The target is a phage head-tail adaptor from Paracoccaceae.

Target sequence: MIKADFYKPTITKGDYQEDILSWAHQFSSGVKTKTVTFKDILAAQQSVSDVSLLVYCRKNPNTMAIESNWQVELAGDRYEVNGIDANPSNRAEIILYCERVTP

Starting minibinder: HNNVRNYTIEELEDQLETLEQFYDFYVRQLREYQNQLAAAPPGDKKRREELRAQIARSRRKAALYFFAIEIVRALLAEKQ

Computed backbone of the complex, before any changes:
């Protein structure tokens, strides 16, 4: 288990009516992860962006609220939630399909 | 900095399993977006354009994971 912090994208209006994207912390949870490090696999042949992550969360009201385009932070890196499997074979969990955000 | 050629068989098998889960996810996402495009009203040009972009993205992602899967499978065959 590793601590993960979950962030929801929030759009507000600035003083000049511009859209301002901010990241609102929603909750923390212990998670299990499985990692794919593309640069270890493809480094010699490809321009490869990133690390991909499966995130296994326990089902609860907090984790059931997660949506695509939320971000999760763990172990010092940020990942975008690209997809959610709310009904995996382990019914006590959900699976998030995440990819590292490139600054 | 790790070289995937130095991964153990167990590590390569774990990577393969995870890569296959991602590949399956993006293939399902691709199919879902294709279904949505087929059902989208022809006059909703913004929605249709958004769906076409998502289809292209999902296809590129699926292809990336497939390519990585083939590399890991080749390394496993080499070690076994």
């Amino acid at each position: 288990m590793i601590k993960a912090d979950f962030y929801k994208p929030t759009i507000t209006k600035g003083d000049y009516q511009e859209d301002i994207l901010s990241w609102a912390h929603q909750f923390s949870s212990g998670v299990k992860t499985k990692t794919v490090t593309f640069k270890d696999i493809l480094a010699a042949q490809q321009s490869v962006s990133d690390v991909s992550l499966l995130v296994y969360c326990r089902k609860n009201p907090n984790t059931m609220a997660i949506e695509s385009n939320w971000q999760v932070e763990l172990a010092g890196d940020r990942y975008e939630v690209n997809g959610i499997d709310a009904n995996p074979s382990n019914r006590a969990e959900i699976i998030l399909y995440c990819e590292r955000v490139t600054p | 900095h790790n070289n995937v050629r130095n991964y153990t068989i167990e590590e390569l098998e774990d990577q393969l399993e995870t890569l296959e889960q991602f590949y399956d996810f993006y293939v399902r996402q691709l199919r879902e977006y294709q279904n949505q495009l087929a059902a989208a009203p022809p006059g909703d040009k913004k929605r249709r354009e958004e769906l076409r972009a998502q289809i292209a993205r999902s296809r590129r992602k699926a292809a990336l994971y497939f390519f990585a899967i083939e590399i890991v499978r080749a390394l496993l065959a080499e070690k076994q």

All structures and effects on binding described here are computed, not measured.

The binder's Phe22, in helix 1, rests against target Ser52, Leu53, Leu54 and Tyr97. With Phe22→Tyr, would the binder hold on more firmly?

Prediction: No, far less firmly. The candidate cannot be placed reliably on the target, so its contacts are unknown. Perhaps this snug site has no room for an added hydroxyl. The starting sequence remains the working design.

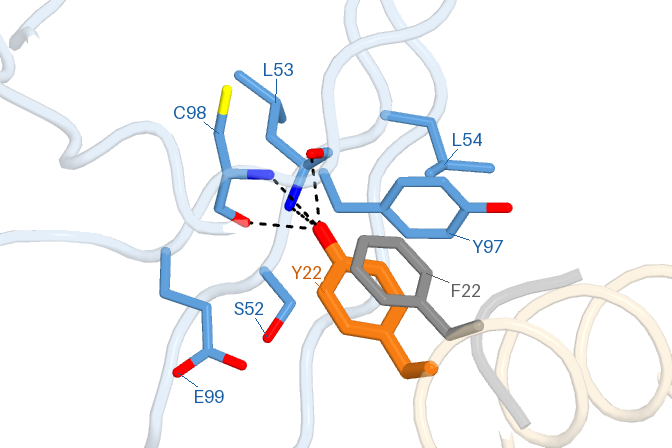
Phe22→Tyr, with the old side chain gray, the new one orange, and target residues including Ser52, Leu54 and Tyr97 blue. Dashes in these pictures mark polar contacts in a single prediction; some don't hold up in repeat predictions, and the text doesn't count them.

Binder Gln15, in helix 1, hydrogen-bonds to the backbone of target Thr35, while Phe67, in helix 2, lies against target Leu42 and Gln46. How do Gln15→Leu and Phe67→Lys together affect binding?

Prediction: Favourably; binding improves. Leu15 meets target Val36 and Ile41, and Lys67 still reaches Leu42. Covering hydrophobic surface may be worth more than the lost hydrogen bond, though neither mutation is tested alone. Both enter the working design.

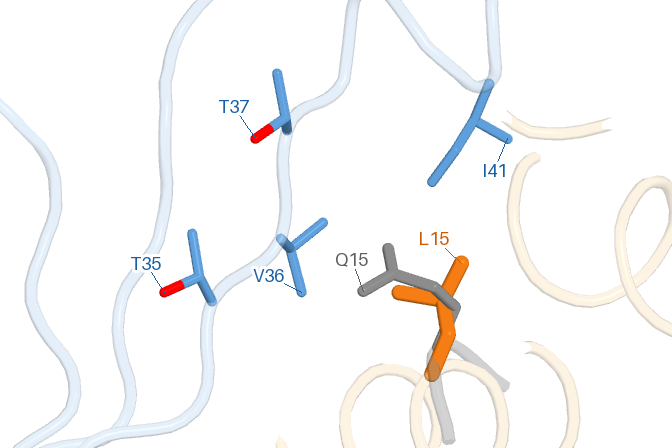
Gln15→Leu beside target Thr35, Val36, Thr37 and Ile41.

Val4, in the binder's N-terminal loop, touches target Asp40 and Ile41 and shares a backbone-to-backbone hydrogen bond with Asp40. Arg57, in helix 2, only grazes target Asn82 and Glu99. Is Val4→His with Arg57→Glu expected to enhance or reduce affinity?

Prediction: Reduce it, greatly. His4 loses the backbone bond and scarcely reaches Asp40, and Glu57 makes no lasting contact. A displaced loop, a new negative charge near Glu99, or both could be responsible. Neither mutation is kept.

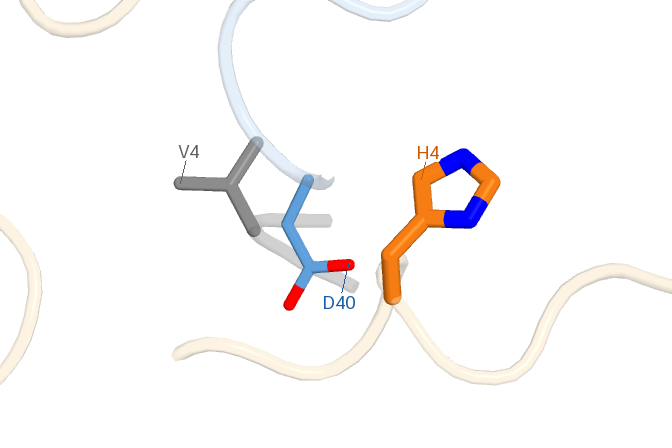
Val4→His near target Asp40, with the old binder overlaid on the new pose.

Binder Leu19, in helix 1, sits against target Val36 and Ile41. Should Leu19→Ala count as a gain-of-binding mutation?

Prediction: No, it loses binding. Ala19 touches target Phe38 instead, and binder Val4 loses its backbone bond to target Asp40. Alanine is probably too short to fill the space, so the interface shifts around it. Leu19 stays.

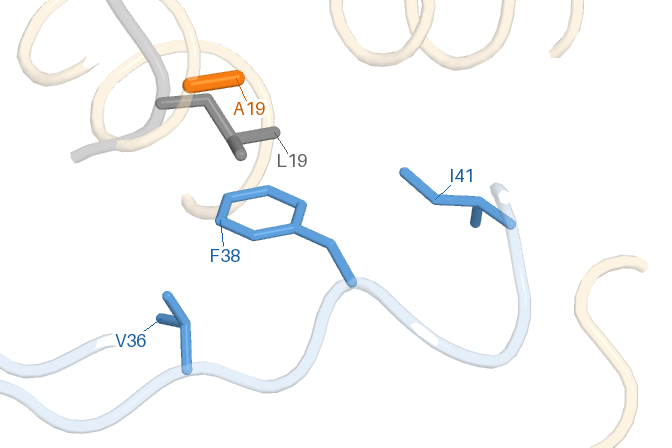
Leu19→Ala among target Val36, Phe38 and Ile41.

Further along helix 1, binder Phe25 lies on target Gly83 and Tyr97. Does Phe25→Tyr enhance binding?

Prediction: No, binding is essentially unaltered. Tyr25 keeps both contacts and adds a hydrogen bond to the backbone of target Asn82. That bond may only repay the cost of taking the hydroxyl out of water. The working design keeps Phe25.

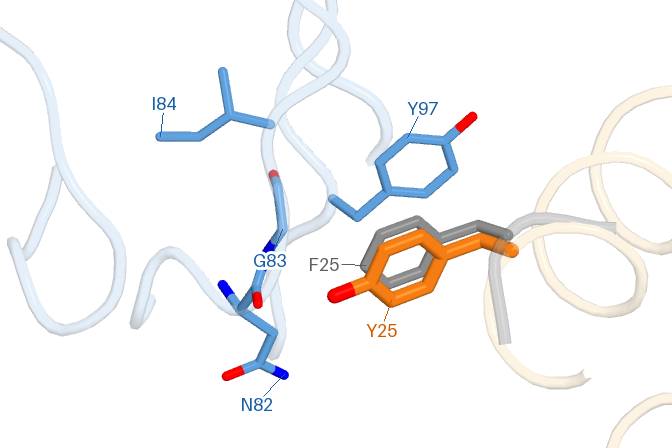
Phe25→Tyr with target Asn82, Gly83, Ile84 and Tyr97.

Binder Leu19 covers target Val36 and Ile41, and Leu64, in helix 2, touches target Phe38, Leu42 and Gln46. Is binding lower or higher after Leu19→Asp and Leu64→Phe?

Prediction: Much lower. Asp19 trades its partners for Phe38, Phe64 retains Phe38 and Leu42, and binder Val4 and Tyr7 lose their hydrogen bonds to target Asp40. A charge against hydrophobic surface is a likely cause, though the bulkier Phe64 may contribute. Both are dropped.

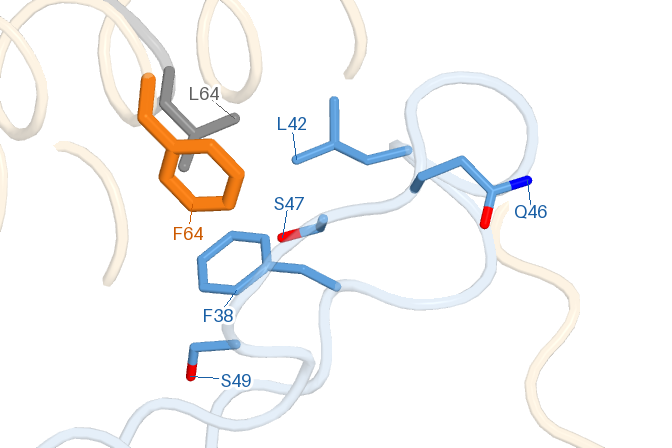
Leu64→Phe near target Phe38, Leu42 and Gln46.

In the binder's helix 2, Ile71 touches target Ile41, while Leu75 has no regular partner on the target. Would Ile71→Val and Leu75→Val give a firmer hold?

Prediction: Yes, a firmer one. Val71 still touches Ile41, Val75 stays out of contact, and binder Ala68 now meets target Phe38. Smaller side chains may let the helix settle closer, but the two effects cannot be separated. Both are carried forward.

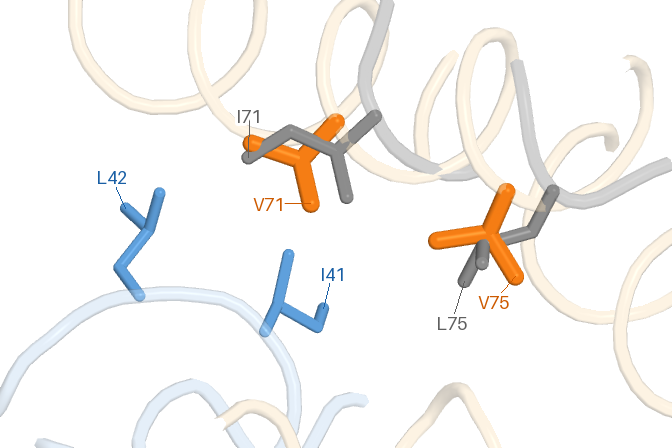
Ile71→Val and Leu75→Val, with target Ile41 and Leu42.

Tyr7, in the binder's loop, leans on target Asp40 and hydrogen-bonds to it. What is the effect of Tyr7→Trp on binding?

Prediction: Favourable; binding improves. Trp7 lies against Asp40 without the hydrogen bond, and binder Leu15 loses touch with target Val36. These contacts do not explain the gain. Trp7 joins the working design.

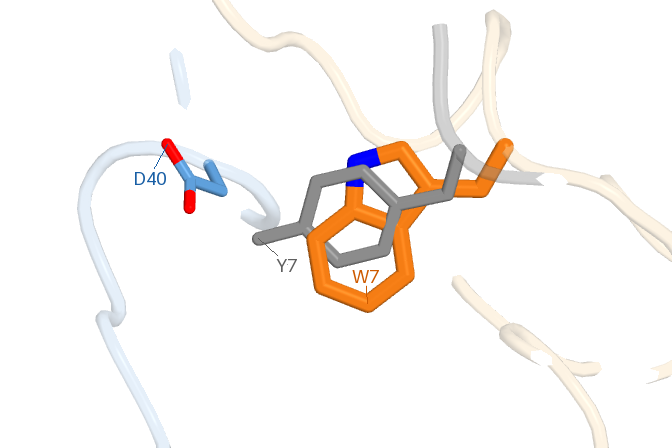
Tyr7→Trp next to target Asp40.

Binder Val4 still nestles against target Asp40 and Ile41, its backbone bonded to that of Asp40. Is Val4→Trp expected to be affinity-enhancing or affinity-reducing?

Prediction: Strongly reducing. Trp4 touches both residues and makes a hydrogen bond to the Asp40 backbone, but the pairing of the two backbones is gone. Binder Ala68 also moves from target Ile41 to Leu42. The large ring probably keeps the loop from lying as it did, and Val4 is retained.

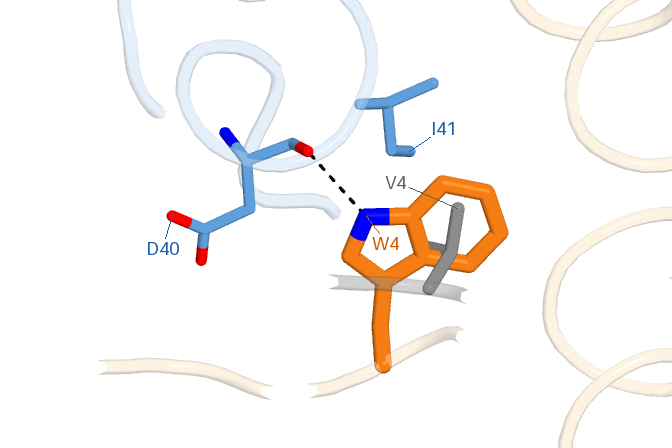
Val4→Trp against target Asp40 and Ile41.

Binder Arg28, in helix 1, forms a salt bridge with target Asp85, and Lys61, in helix 2, lies along target Glu99 and forms another. Should Arg28→Tyr with Lys61→Glu be considered a gain-of-binding candidate?

Prediction: No, it loses a great deal of binding. Tyr28 finds no stable partner, and Glu61 puts a negative charge beside Glu99. Two lost salt bridges and a new repulsion plausibly account for this, in unknown shares. The working design is unchanged.

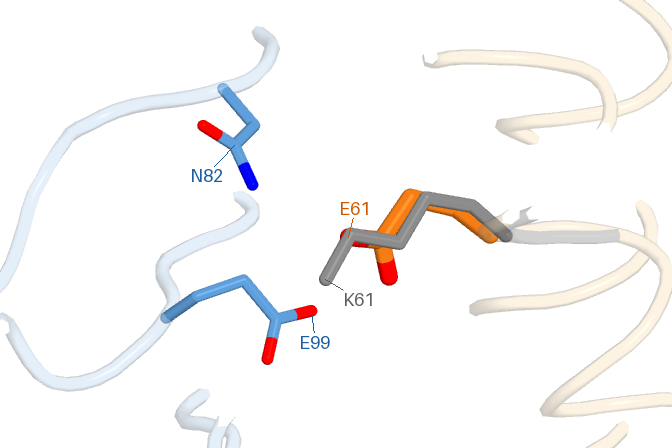
Lys61→Glu near target Asn82 and Glu99.

In the working design, Arg57 now hydrogen-bonds to target Asn82. Does Arg57→His strengthen binding?

Prediction: No, binding stays about the same. His57 only brushes Asn82, which suggests that the hydrogen bond contributes little. Arg57 remains.

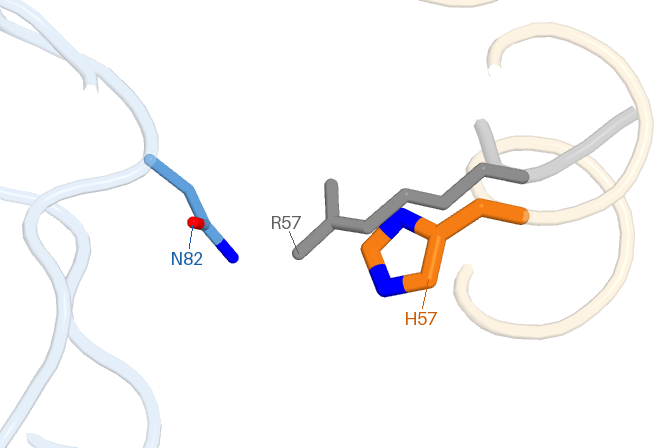
Arg57→His beside target Asn82.

Binder Phe25 covers target Asn82, Gly83 and Tyr97, and binder Arg57 bonds to that same Asn82. Is binding lower or higher after Phe25→Leu and Arg57→Leu?

Prediction: Far lower. No dependable bound arrangement emerges, so there are no new contacts to read. Since position 57 tolerates histidine, loss of the ring at 25 is the likelier cause, though it is not isolated. Neither mutation is adopted.

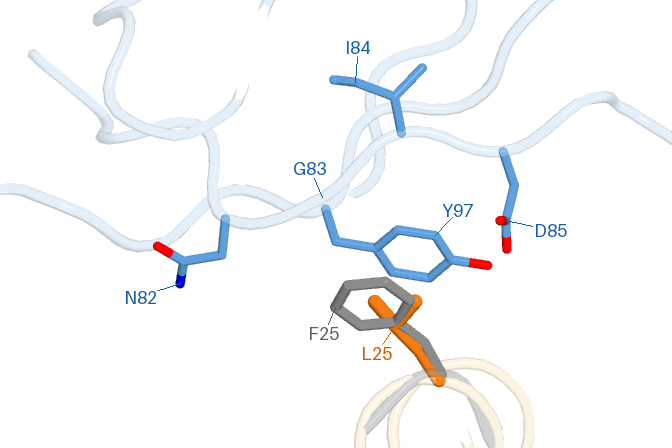
Phe25→Leu, with the candidate overlaid on the earlier design's pose, near target Asn82, Gly83 and Tyr97.

Binder Val4 pairs with the backbone of target Asp40, and both it and binder Val71 touch target Ile41. With Val4→Leu and Val71→Thr, would the binder grip more firmly?

Prediction: No, less firmly. Leu4 still touches Asp40 and Ile41 but lacks the backbone bond, as histidine and tryptophan do at this position. Thr71 stays on Ile41, where its polar hydroxyl may add a cost. Both valines stay.

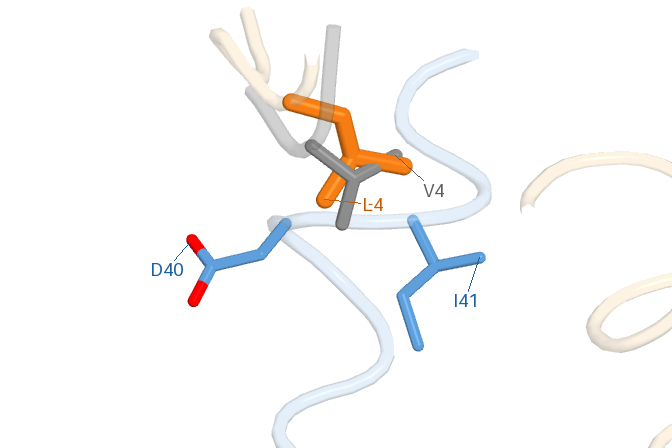
Val4→Leu with target Asp40 and Ile41.

Asn2, in the binder's loop, hardly reaches target Asp40, while binder Phe25 spans target Asn82, Gly83 and Tyr97. How do Asn2→Ser and Phe25→Val affect binding?

Prediction: Very unfavourably. Ser2 remains marginal, and Val25 keeps the same partners, but binder Thr18 and Leu19 lose target Val36, and binder Gln21 loses target Leu54. Helix 1 may shift to bring the shorter side chain into contact, and new salt bridges elsewhere do not compensate. A role for Ser2 cannot be excluded, and both mutations are discarded.

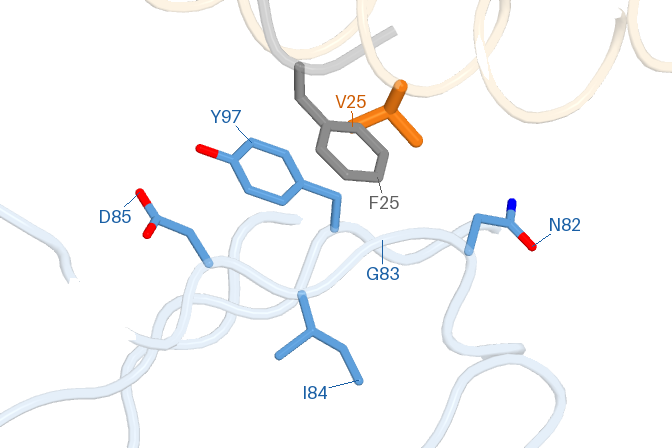
Phe25→Val facing target Asn82, Gly83 and Tyr97.

Binder Tyr65, in helix 2, rests on target Phe38 and hydrogen-bonds to target Ser52 and Glu99. Is Tyr65→His expected to raise or lower affinity?

Prediction: Raise it. His65 keeps Phe38 and the bond to Ser52 but gives up Glu99. Binder Leu15, Leu19 and Tyr26 gain packing against target Val36, Phe38 and Glu99 respectively, while binder Phe22 loses Val36. The smaller ring may let its neighbours seat better. His65 enters the working design.

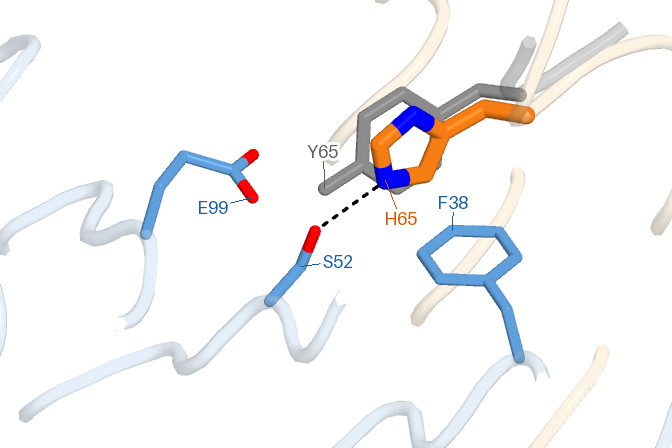
Tyr65→His among target Phe38, Ser52 and Glu99.

Binder Val71 sits against target Ile41. Should Val71→Leu be counted as a gain in binding?

Prediction: No, it is about neutral. Leu71 touches target Gln45 instead, apparently exchanging one contact for another of similar worth. Val71 is kept.

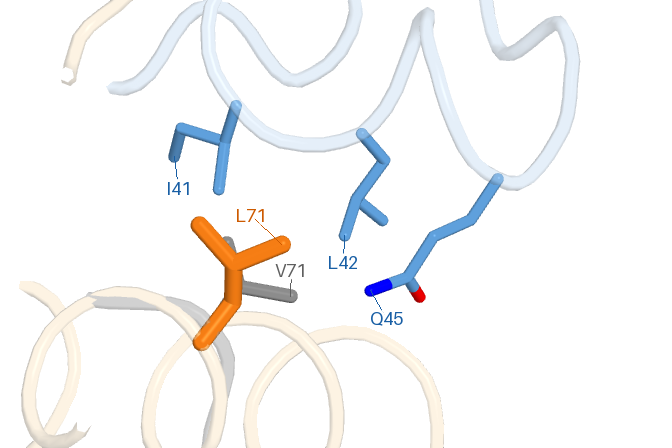
Val71→Leu near target Ile41, Leu42 and Gln45.

The best design overall carries Tyr7→Trp, Gln15→Leu, Tyr65→His, Phe67→Lys, Ile71→Val and Leu75→Val. It is predicted to bind far better than the starting design, with a confidently modelled interface.

Final sequence: HNNVRNWTIEELEDLLETLEQFYDFYVRQLREYQNQLAAAPPGDKKRREELRAQIARSRRKAALHFKAIEVVRAVLAEKQ

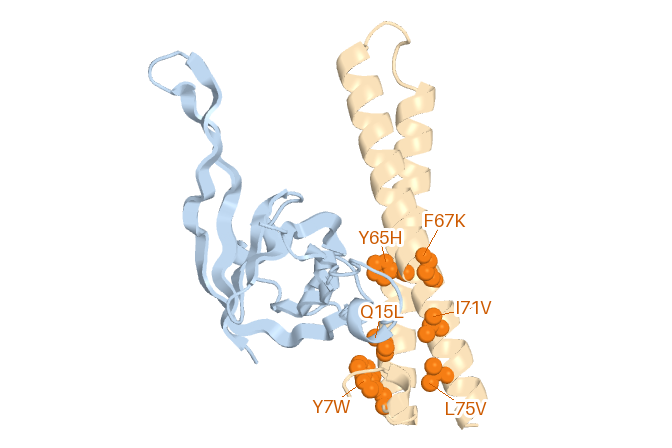
The final complex, with the target pale blue, the binder pale orange, and side chains that differ from the start as orange spheres.

What, then, does this target want from a binder? The predictions favour hydrophobic cover for target Val36, Phe38 and Ile41, supplied by binder Leu15, Leu19, Leu64, Ala68 and Val71. They favour aromatic rings on the strands around target Leu54, Gly83 and Tyr97: phenylalanine at binder position 22, and phenylalanine or tyrosine at 25. In the binder's loop they favour a compact valine at 4, bonded backbone to backbone with target Asp40, and tryptophan at 7, for reasons the contacts leave unclear. On the polar side, they favour histidine over tyrosine at binder position 65, facing target Ser52, and the best design keeps its Tyr26 and Lys61 engaged with target Glu99.

Binder positions 57 and 71 allow some variation. The predictions argue against larger side chains at 4, alanine at 19 and a hydroxyl at 22. Less certainly, because the evidence comes from paired mutations, they also disfavour aspartate at 19, an aliphatic residue at 25, and giving up the positive charges at 28 and 61 that face the target's acidic residues.